Mutating a minibinder against a Pseudomonas DUF2750 domain-containing protein

The target, a DUF2750 domain-containing protein from Pseudomonas: MNQKKLSGVAALSDTERAEYFVRKVADFEELWGGFENGWLQLEDKDNKKIIPFWPEEIFVQNYINENKVNASPRRIEISHFLEKWIPGMTKDDVKVLIFPIKESQGVLVTPNELADQLKEELEQYE

The starting minibinder, 66 residues long: MLEEALRRINERLEELKRILEEEGIEFLHVIRSVDEEPDAVEVRVRVHVRVGGERRVIELVERVRR

Predicted structure:
Amino acid sequence: MNQKKLSGVAALSDTERAEYFVRKVADFEELWGGFENGWLQLEDKDNKKIIPFWPEEIFVQNYINENKVNASPRRIEISHFLEKWIPGMTKDDVKVLIFPIKESQGVLVTPNELADQLKEELEQYE
Amino acid sequence: MLEEALRRINERLEELKRILEEEGIEFLHVIRSVDEEPDAVEVRVRVHVRVGGERRVIELVERVRR
């Protein structure tokens, strides 16, 4: 049930949610962002871009609703993410925010740090 | 309309950042949204901060009509 899953996720530390994210994304070969005339992005205090990602549609929808953003969850295939997003974000000095929720901010990493974690997890399925 | 709304809200955001830094309040991130209507533009900024271990949101809104 969605409420039990939401409560369980809220009980996880940021690090535990990032580990969950990596496993789910590698397992289902997909991740999610928010989209409306462009992908949902955040900024740090120095106006540097941050792009948040989630392992499942429901978590994106909850974040969008909480922040009153006119956007919709949109799926990204893991191969496309690794081939296009990672190089593009690296070139533009964009950081990745893994799995932010209402209760906790999530984990901020570089694109290559996330790519390394995903690639390591994918190797376990060979 | 959009440029005016963006200019106004960016100025308010920068002042808020100065206040947060002076007060020692942790800035987490900010989310921007724009809602364009035929005769108005609304720009919304939601600033996420941490106060006493809790995430809090400060909202700024600028609406400019034609």

The site includes a target strand carrying L42, E43 and D44, a helix carrying Y63, E66 and N67, and loops around K45, K68 and K102 to Q105. The binder's first strand lies against the target strand, with a backbone hydrogen bond from binder V30 to target E43. Its second strand meets the target helix, and its third reaches target K102.

All structures and binding outcomes here are computed, and none is measured in a laboratory. Each candidate mutates the working design, meaning the best binder so far.

1. Binder H29, on the first strand, rests against target L42. Would ordering H29->V give us a better binder than we have now? Prediction: No, a far worse one. The model finds no reliable bound arrangement. Valine usually suits a strand, so the trouble may lie in its branched shape or its lack of a polar group.

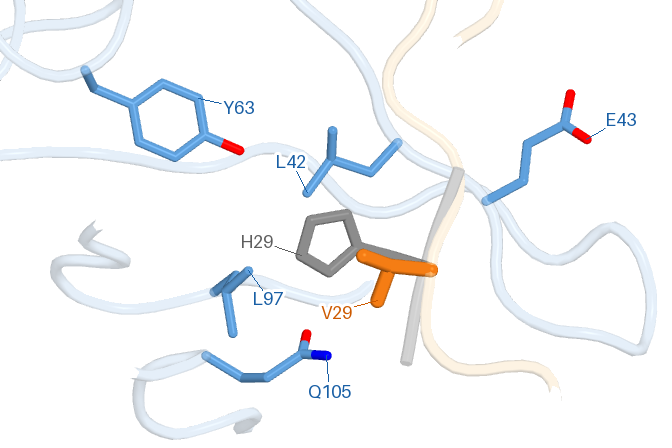
H29->V near target L42, E43, Y63, L97 and Q105, with the old side chain gray, the new one orange and target residues blue. Dashes in these pictures mark polar contacts in a single prediction; the text follows the consensus of the predictions, so the two can differ.

2. If H29->N went in at that same contact with target L42, would the complex be more or less stable? Prediction: More stable, and this becomes the working design. N29 still touches target L42. Binder I31 trades target Y63 for L40 and V69, and binder E59 gains a salt bridge to target K68. A compact polar residue may let the strand settle more favorably.

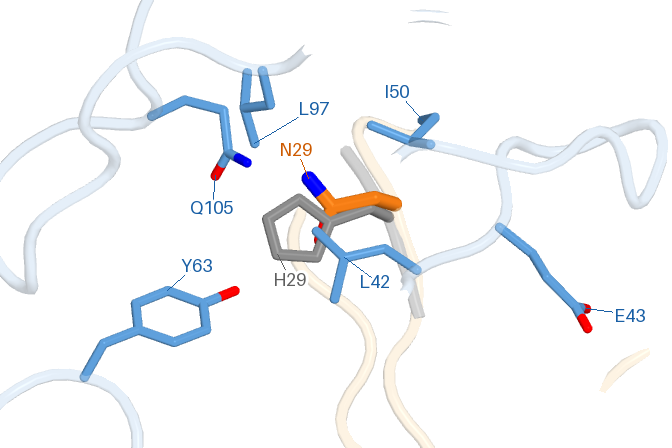
H29->N among target L42, E43, I50, Y63, L97 and Q105.

3. Binder R32, further along the first strand, forms a salt bridge with target E43. What should we expect from R32->Y? Prediction: Binding is likely to be greatly impaired. Tyrosine only grazes target E43, and the bridge from binder E59 to target K68 also disappears. A neutral ring probably cannot replace the charge pairing.

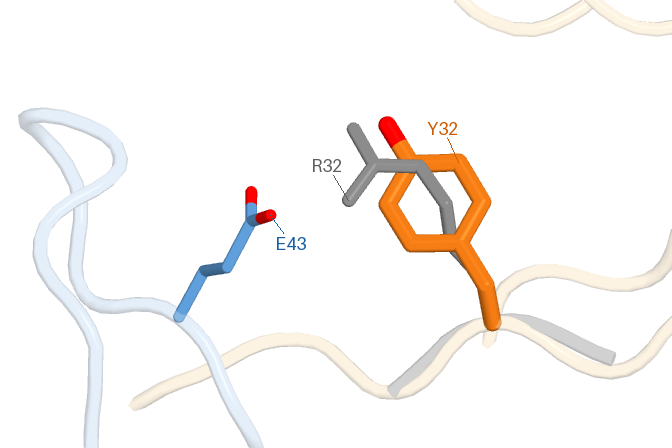
R32->Y beside target E43.

4. Binder G53 sits in a loop and makes no lasting contact with the target. Would G53->D give us a better binder? Prediction: No, an equivalent one. Aspartate finds no partner either, which probably explains the indifference. The working design keeps glycine.

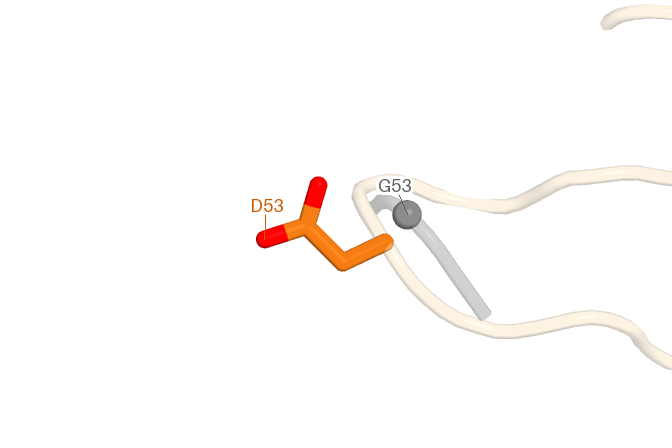
G53->D, with no target residue near enough to draw.

5. Binder V30 lies against target E43 and shares a backbone hydrogen bond with it. Would V30->D make the complex more or less stable? Prediction: Far less stable, with no dependable placement of the binder. Aspartate has the same backbone groups, but its negative side chain would sit beside a glutamate, so repulsion is a plausible cause.

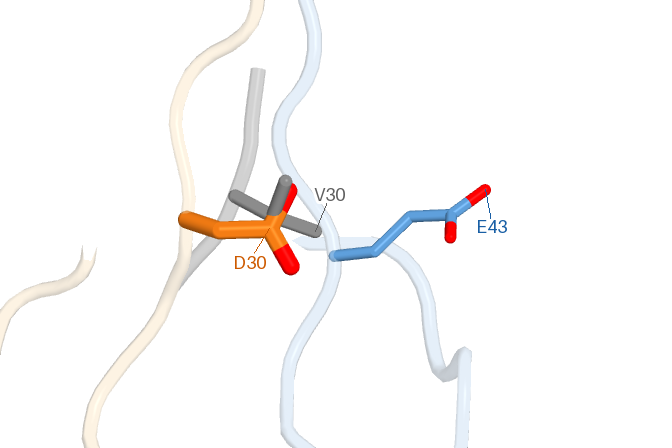
V30->D beside target E43.

6. Binder R32 pairs with target E43, while V57 on the binder's third strand just brushes target E66. How should R32->Y + V57->P compare with the working design? Prediction: Likely much impaired, and the binding geometry becomes uncertain. The tyrosine is already damaging alone. Proline, which lacks a backbone NH, may also disturb the binder's sheet.

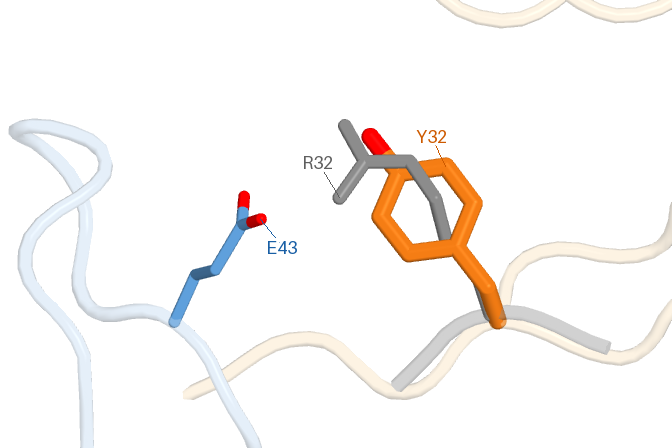
R32->Y near target E43, with the candidate laid onto the earlier design's pose.

7. Binder R44, on the second strand, touches the like-charged target K68, and binder R32 bridges to target E43. Would ordering R32->E + R44->I give us a better binder? Prediction: No, a worse one. Neither new residue holds a contact, though binder I31 regains target Y63. The lost bridge probably hurts. Relief of repulsion at position 44 might soften that loss, but the pair cannot establish this.

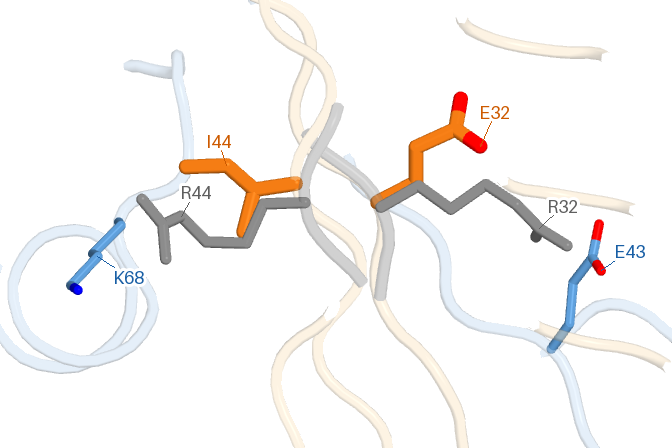
R32->E + R44->I with target E43 and K68.

8. Binder F27, on the first strand, lies against target D44 and K45, while E14 on the binder's helix scarcely reaches target N47. With E14->D + F27->V, is the complex more or less stable? Prediction: Much less stable, with no convincing docked structure. Losing the broad aromatic surface is a plausible cause, although neither mutation is tested alone.

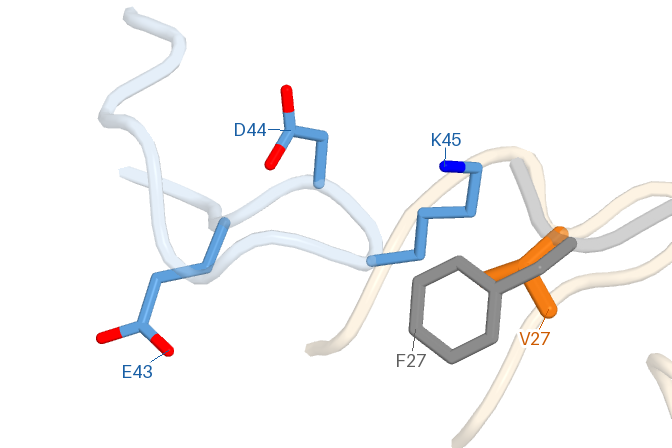
F27->V near target E43, D44 and K45, with the candidate superimposed on the earlier design's pose.

9. Binder R46, on the second strand, hydrogen-bonds to target N67 and the backbone of E66, and also pairs with that glutamate's charge. Binder R32 holds target E43. What outcome should R32->H + R46->A have? Prediction: Likely severely impaired. The model cannot place the binder with confidence, perhaps because two separate polar anchors go at once.

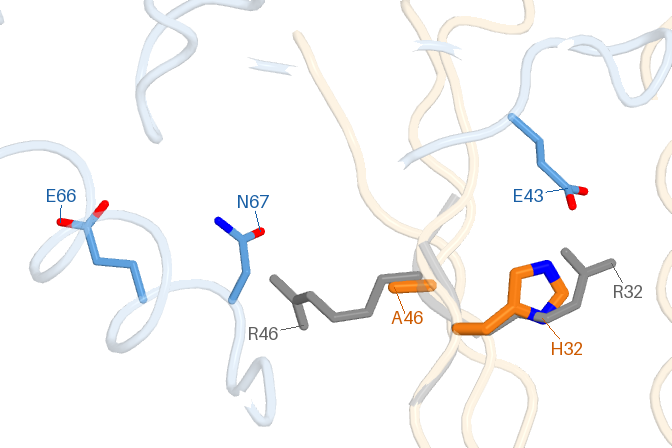
R32->H + R46->A with target E43, E66 and N67.

10. Binder L28, on the first strand, leans on target Q105, and binder E14 lightly touches target N47. Would E14->Q + L28->N give us a better binder? Prediction: No, a far worse one, without a well-defined binding mode. Asparagine may give up useful hydrophobic packing and favor the strand less, but its effect cannot be separated from the glutamine's.

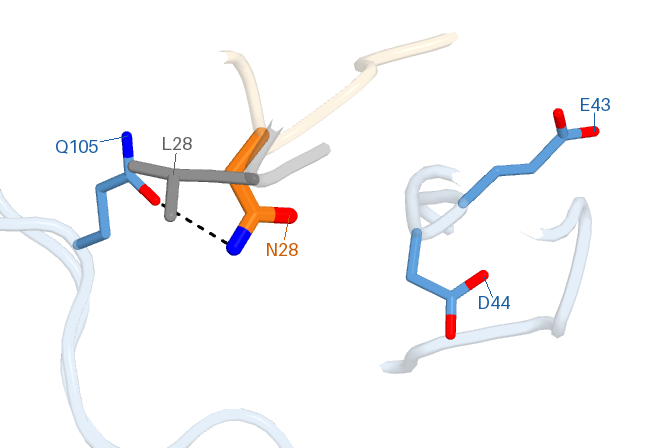
L28->N near target E43, D44 and Q105.

11. Suppose R32->L alone replaces the arginine that bridges to target E43. Is the complex more or less stable? Prediction: Far less stable, and no trustworthy bound structure emerges. Leucine offers carbon surface without charge. Together with the tyrosine result, this suggests that bulk cannot substitute for the salt bridge.

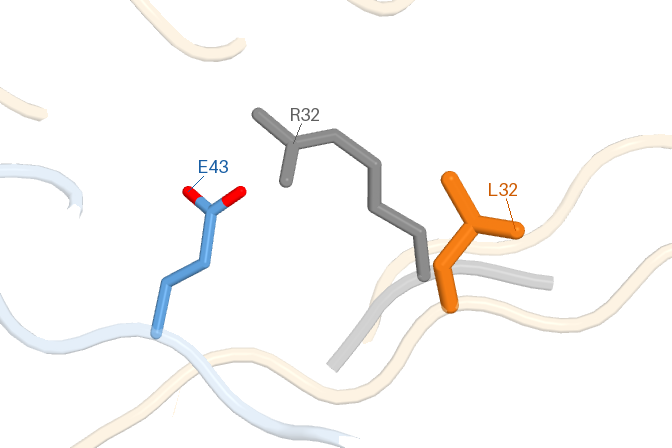
R32->L beside target E43.

12. Binder I31 nestles among target L40, L42, N67 and V69, and binder R44 touches target K68. What do we expect of I31->W + R44->D? Prediction: Likely greatly impaired, with the binder's position unresolved. Aspartate could in principle attract the lysine, while tryptophan may be too large for the space isoleucine fills. Their separate effects remain unknown.

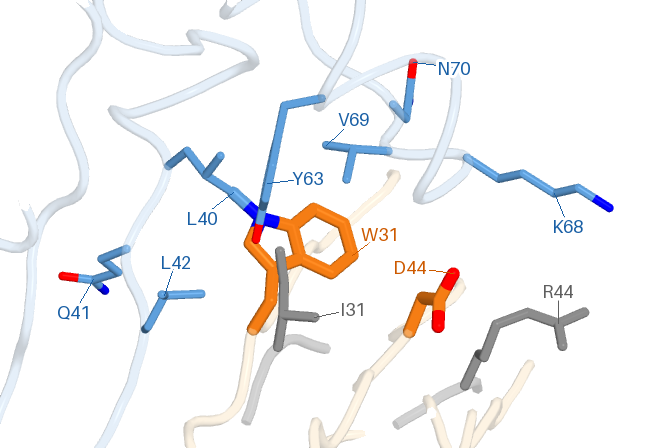
I31->W + R44->D with target residues including L40, L42, Y63, K68 and V69.

13. K17, on the binder's helix, rests on target K45 and hydrogen-bonds to its backbone and to target N47. Would ordering K17->R give us a better binder? Prediction: No, a much worse one. Arginine keeps both hydrogen bonds and adds a salt bridge to target E43, but the packing on target K45 and the bridge from binder E59 to target K68 are lost. These contacts do not readily explain so large a drop.

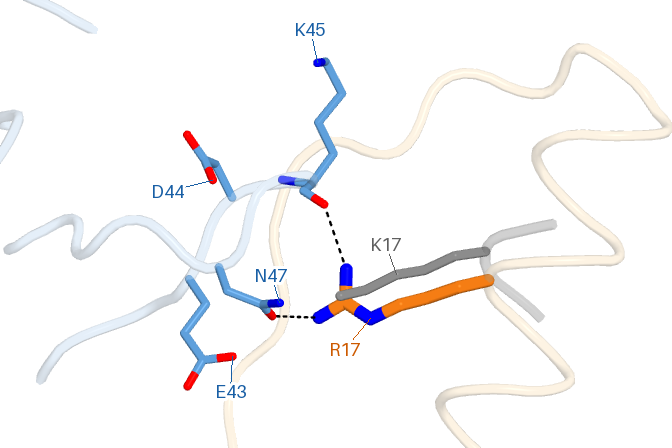
K17->R near target E43, D44, K45 and N47.

14. Binder N29 touches target L42. Binder R55, on the third strand, bridges to target E66, hydrogen-bonds to the backbone of target K102 and lies against that residue and target Q105. Would N29->R + R55->I make the complex more or less stable? Prediction: Less stable. R29 spreads across target L42, L97 and Q105, while I55 touches only target S104. Binder L28 loses target Q105, and binder I31 shifts from target L40 and V69 to Y63. Crowding at 29 or lost polar bonds at 55 could be responsible.

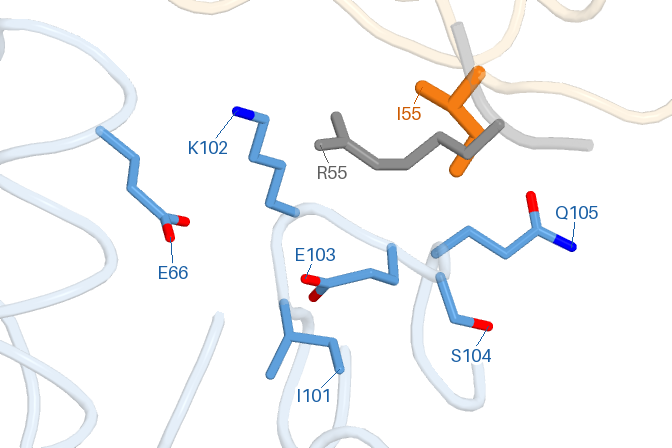
R55->I near target E66 and the loop from I101 to Q105.

15. Binder R46 grips target E66 and N67 through hydrogen bonds, packing and a salt bridge. How should R46->K compare with the working design? Prediction: Likely much impaired. Lysine still bonds to the backbone of target E66 and touches target N67, but loses the salt bridge and the other hydrogen bond. Binder K17 and I31 also lose some packing. Arginine's forked end probably serves several partners in a way that one amino group cannot.

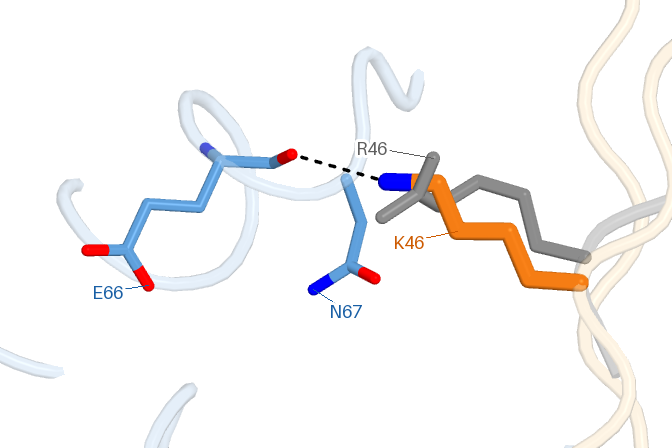
R46->K beside target E66 and N67.

16. Binder V30 sits against target E43, and binder R55 engages target E66, K102 and Q105. Would ordering V30->M + R55->E give us a better binder? Prediction: Yes, a better one, and both mutations enter the working design. M30 preserves valine's contacts. E55 hydrogen-bonds to target S104 and the backbone of target Q105, and binder H48 also gains a bond to that glutamine. These bonds may outweigh the lost bridges to target E66 and the approach of E55 to the like-charged target D14, though neither mutation can take sole credit.

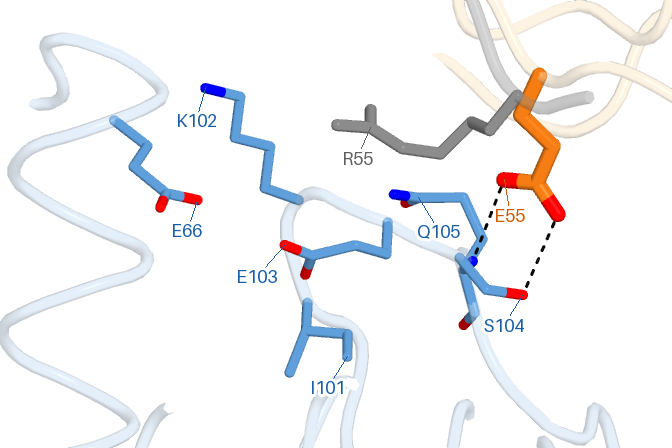
R55->E near target E66 and the loop from I101 to Q105.

17. Binder M30 meets target E43 through both backbone and side chain, while binder V43, on the second strand, has no persistent target contact. With M30->A + V43->A, is the complex more or less stable? Prediction: About equally stable, so the working design stays. A30 loses the side-chain packing but keeps the backbone hydrogen bond, which suggests that the packing matters little.

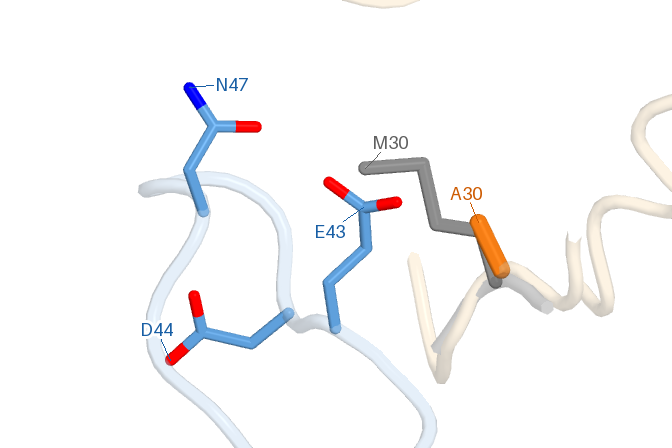
M30->A near target E43, D44 and N47.

18. Binder E55 bonds to target S104 and Q105 but lies near target D14, and binder V43 still has no regular partner on the target. What should we expect from V43->A + E55->L? Prediction: Likely improved, and both are carried forward. L55 rests against target E103 and S104. Binder R46 recovers its bridge to target E66, binder L28 returns to target Q105 as H48 loses its bond there, and binder R32 adds packing on target E43. Removing a negative charge near acidic residues may help, but a contribution from A43 cannot be excluded.

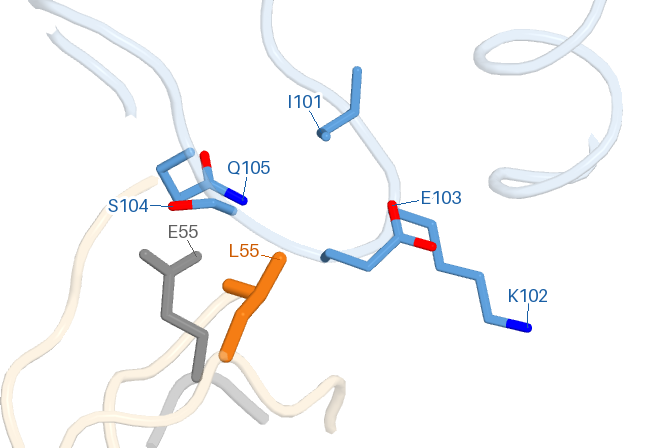
E55->L beside target I101, K102, E103, S104 and Q105.

19. Binder I9, in the helix, makes no sustained target contact, and binder M30 still lies against target E43. Would I9->V + M30->A give us a better binder? Prediction: No, an equivalent one, and neither mutation is kept. Binder positions 30 and 32 lose their packing on target E43, but the backbone hydrogen bond survives. Again, a large side chain at 30 appears dispensable.

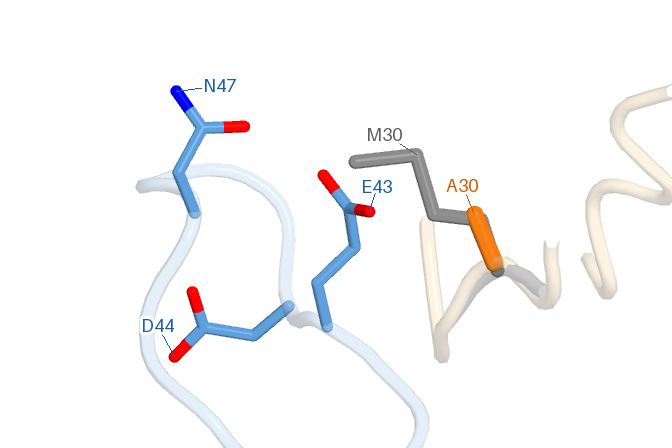
M30->A with target E43, D44 and N47.

The best design overall is candidate 18, carrying H29->N + V30->M + V43->A + R55->L relative to the start. It is predicted to bind far better than the starting design, and its interface is modelled with confidence.

Its sequence: MLEEALRRINERLEELKRILEEEGIEFLNMIRSVDEEPDAVEARVRVHVRVGGELRVIELVERVRR

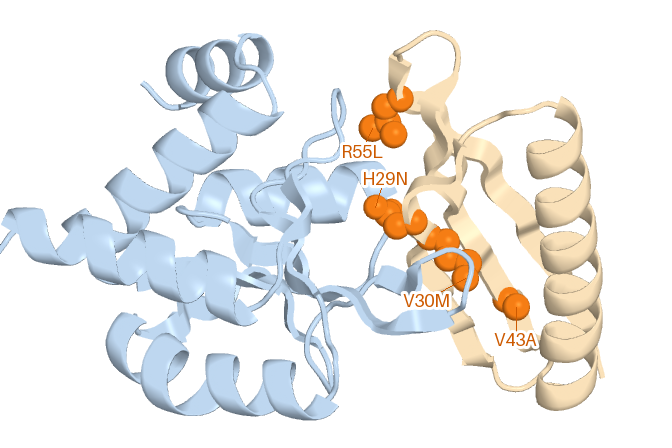
The whole final complex, with the target pale blue, the binder pale orange and side chains that differ from the start as orange spheres.

What, then, does this target want from a binder? The predictions favor a first strand whose backbone bonds to target E43 at binder position 30, where valine, methionine and alanine are all accommodated. Around it they favor a compact asparagine at 29 against target L42, isoleucine at 31 among target L42, Y63, N67 and V69, and arginine at 32 to pair with target E43. The hydrophobic binder residues F27 and L28 also seem worth keeping, although the evidence for them, as for I31, comes only from paired mutations.

Away from that strand, the predictions favor lysine at binder position 17 against target K45 and arginine at 46 against target E66 and N67. Leucine at 55, introduced together with alanine at 43, appears to suit the target loop at E103 and S104.

The predictions argue against valine at binder position 29, aspartate at 30 and any loss of the salt bridge at 32. Less certainly, they also disfavor tryptophan at 31 and proline in the third strand. Even exchanging lysine and arginine at 17 or 46 carries a large predicted cost, so at these anchors the shape of the side chain appears to matter as well as its charge.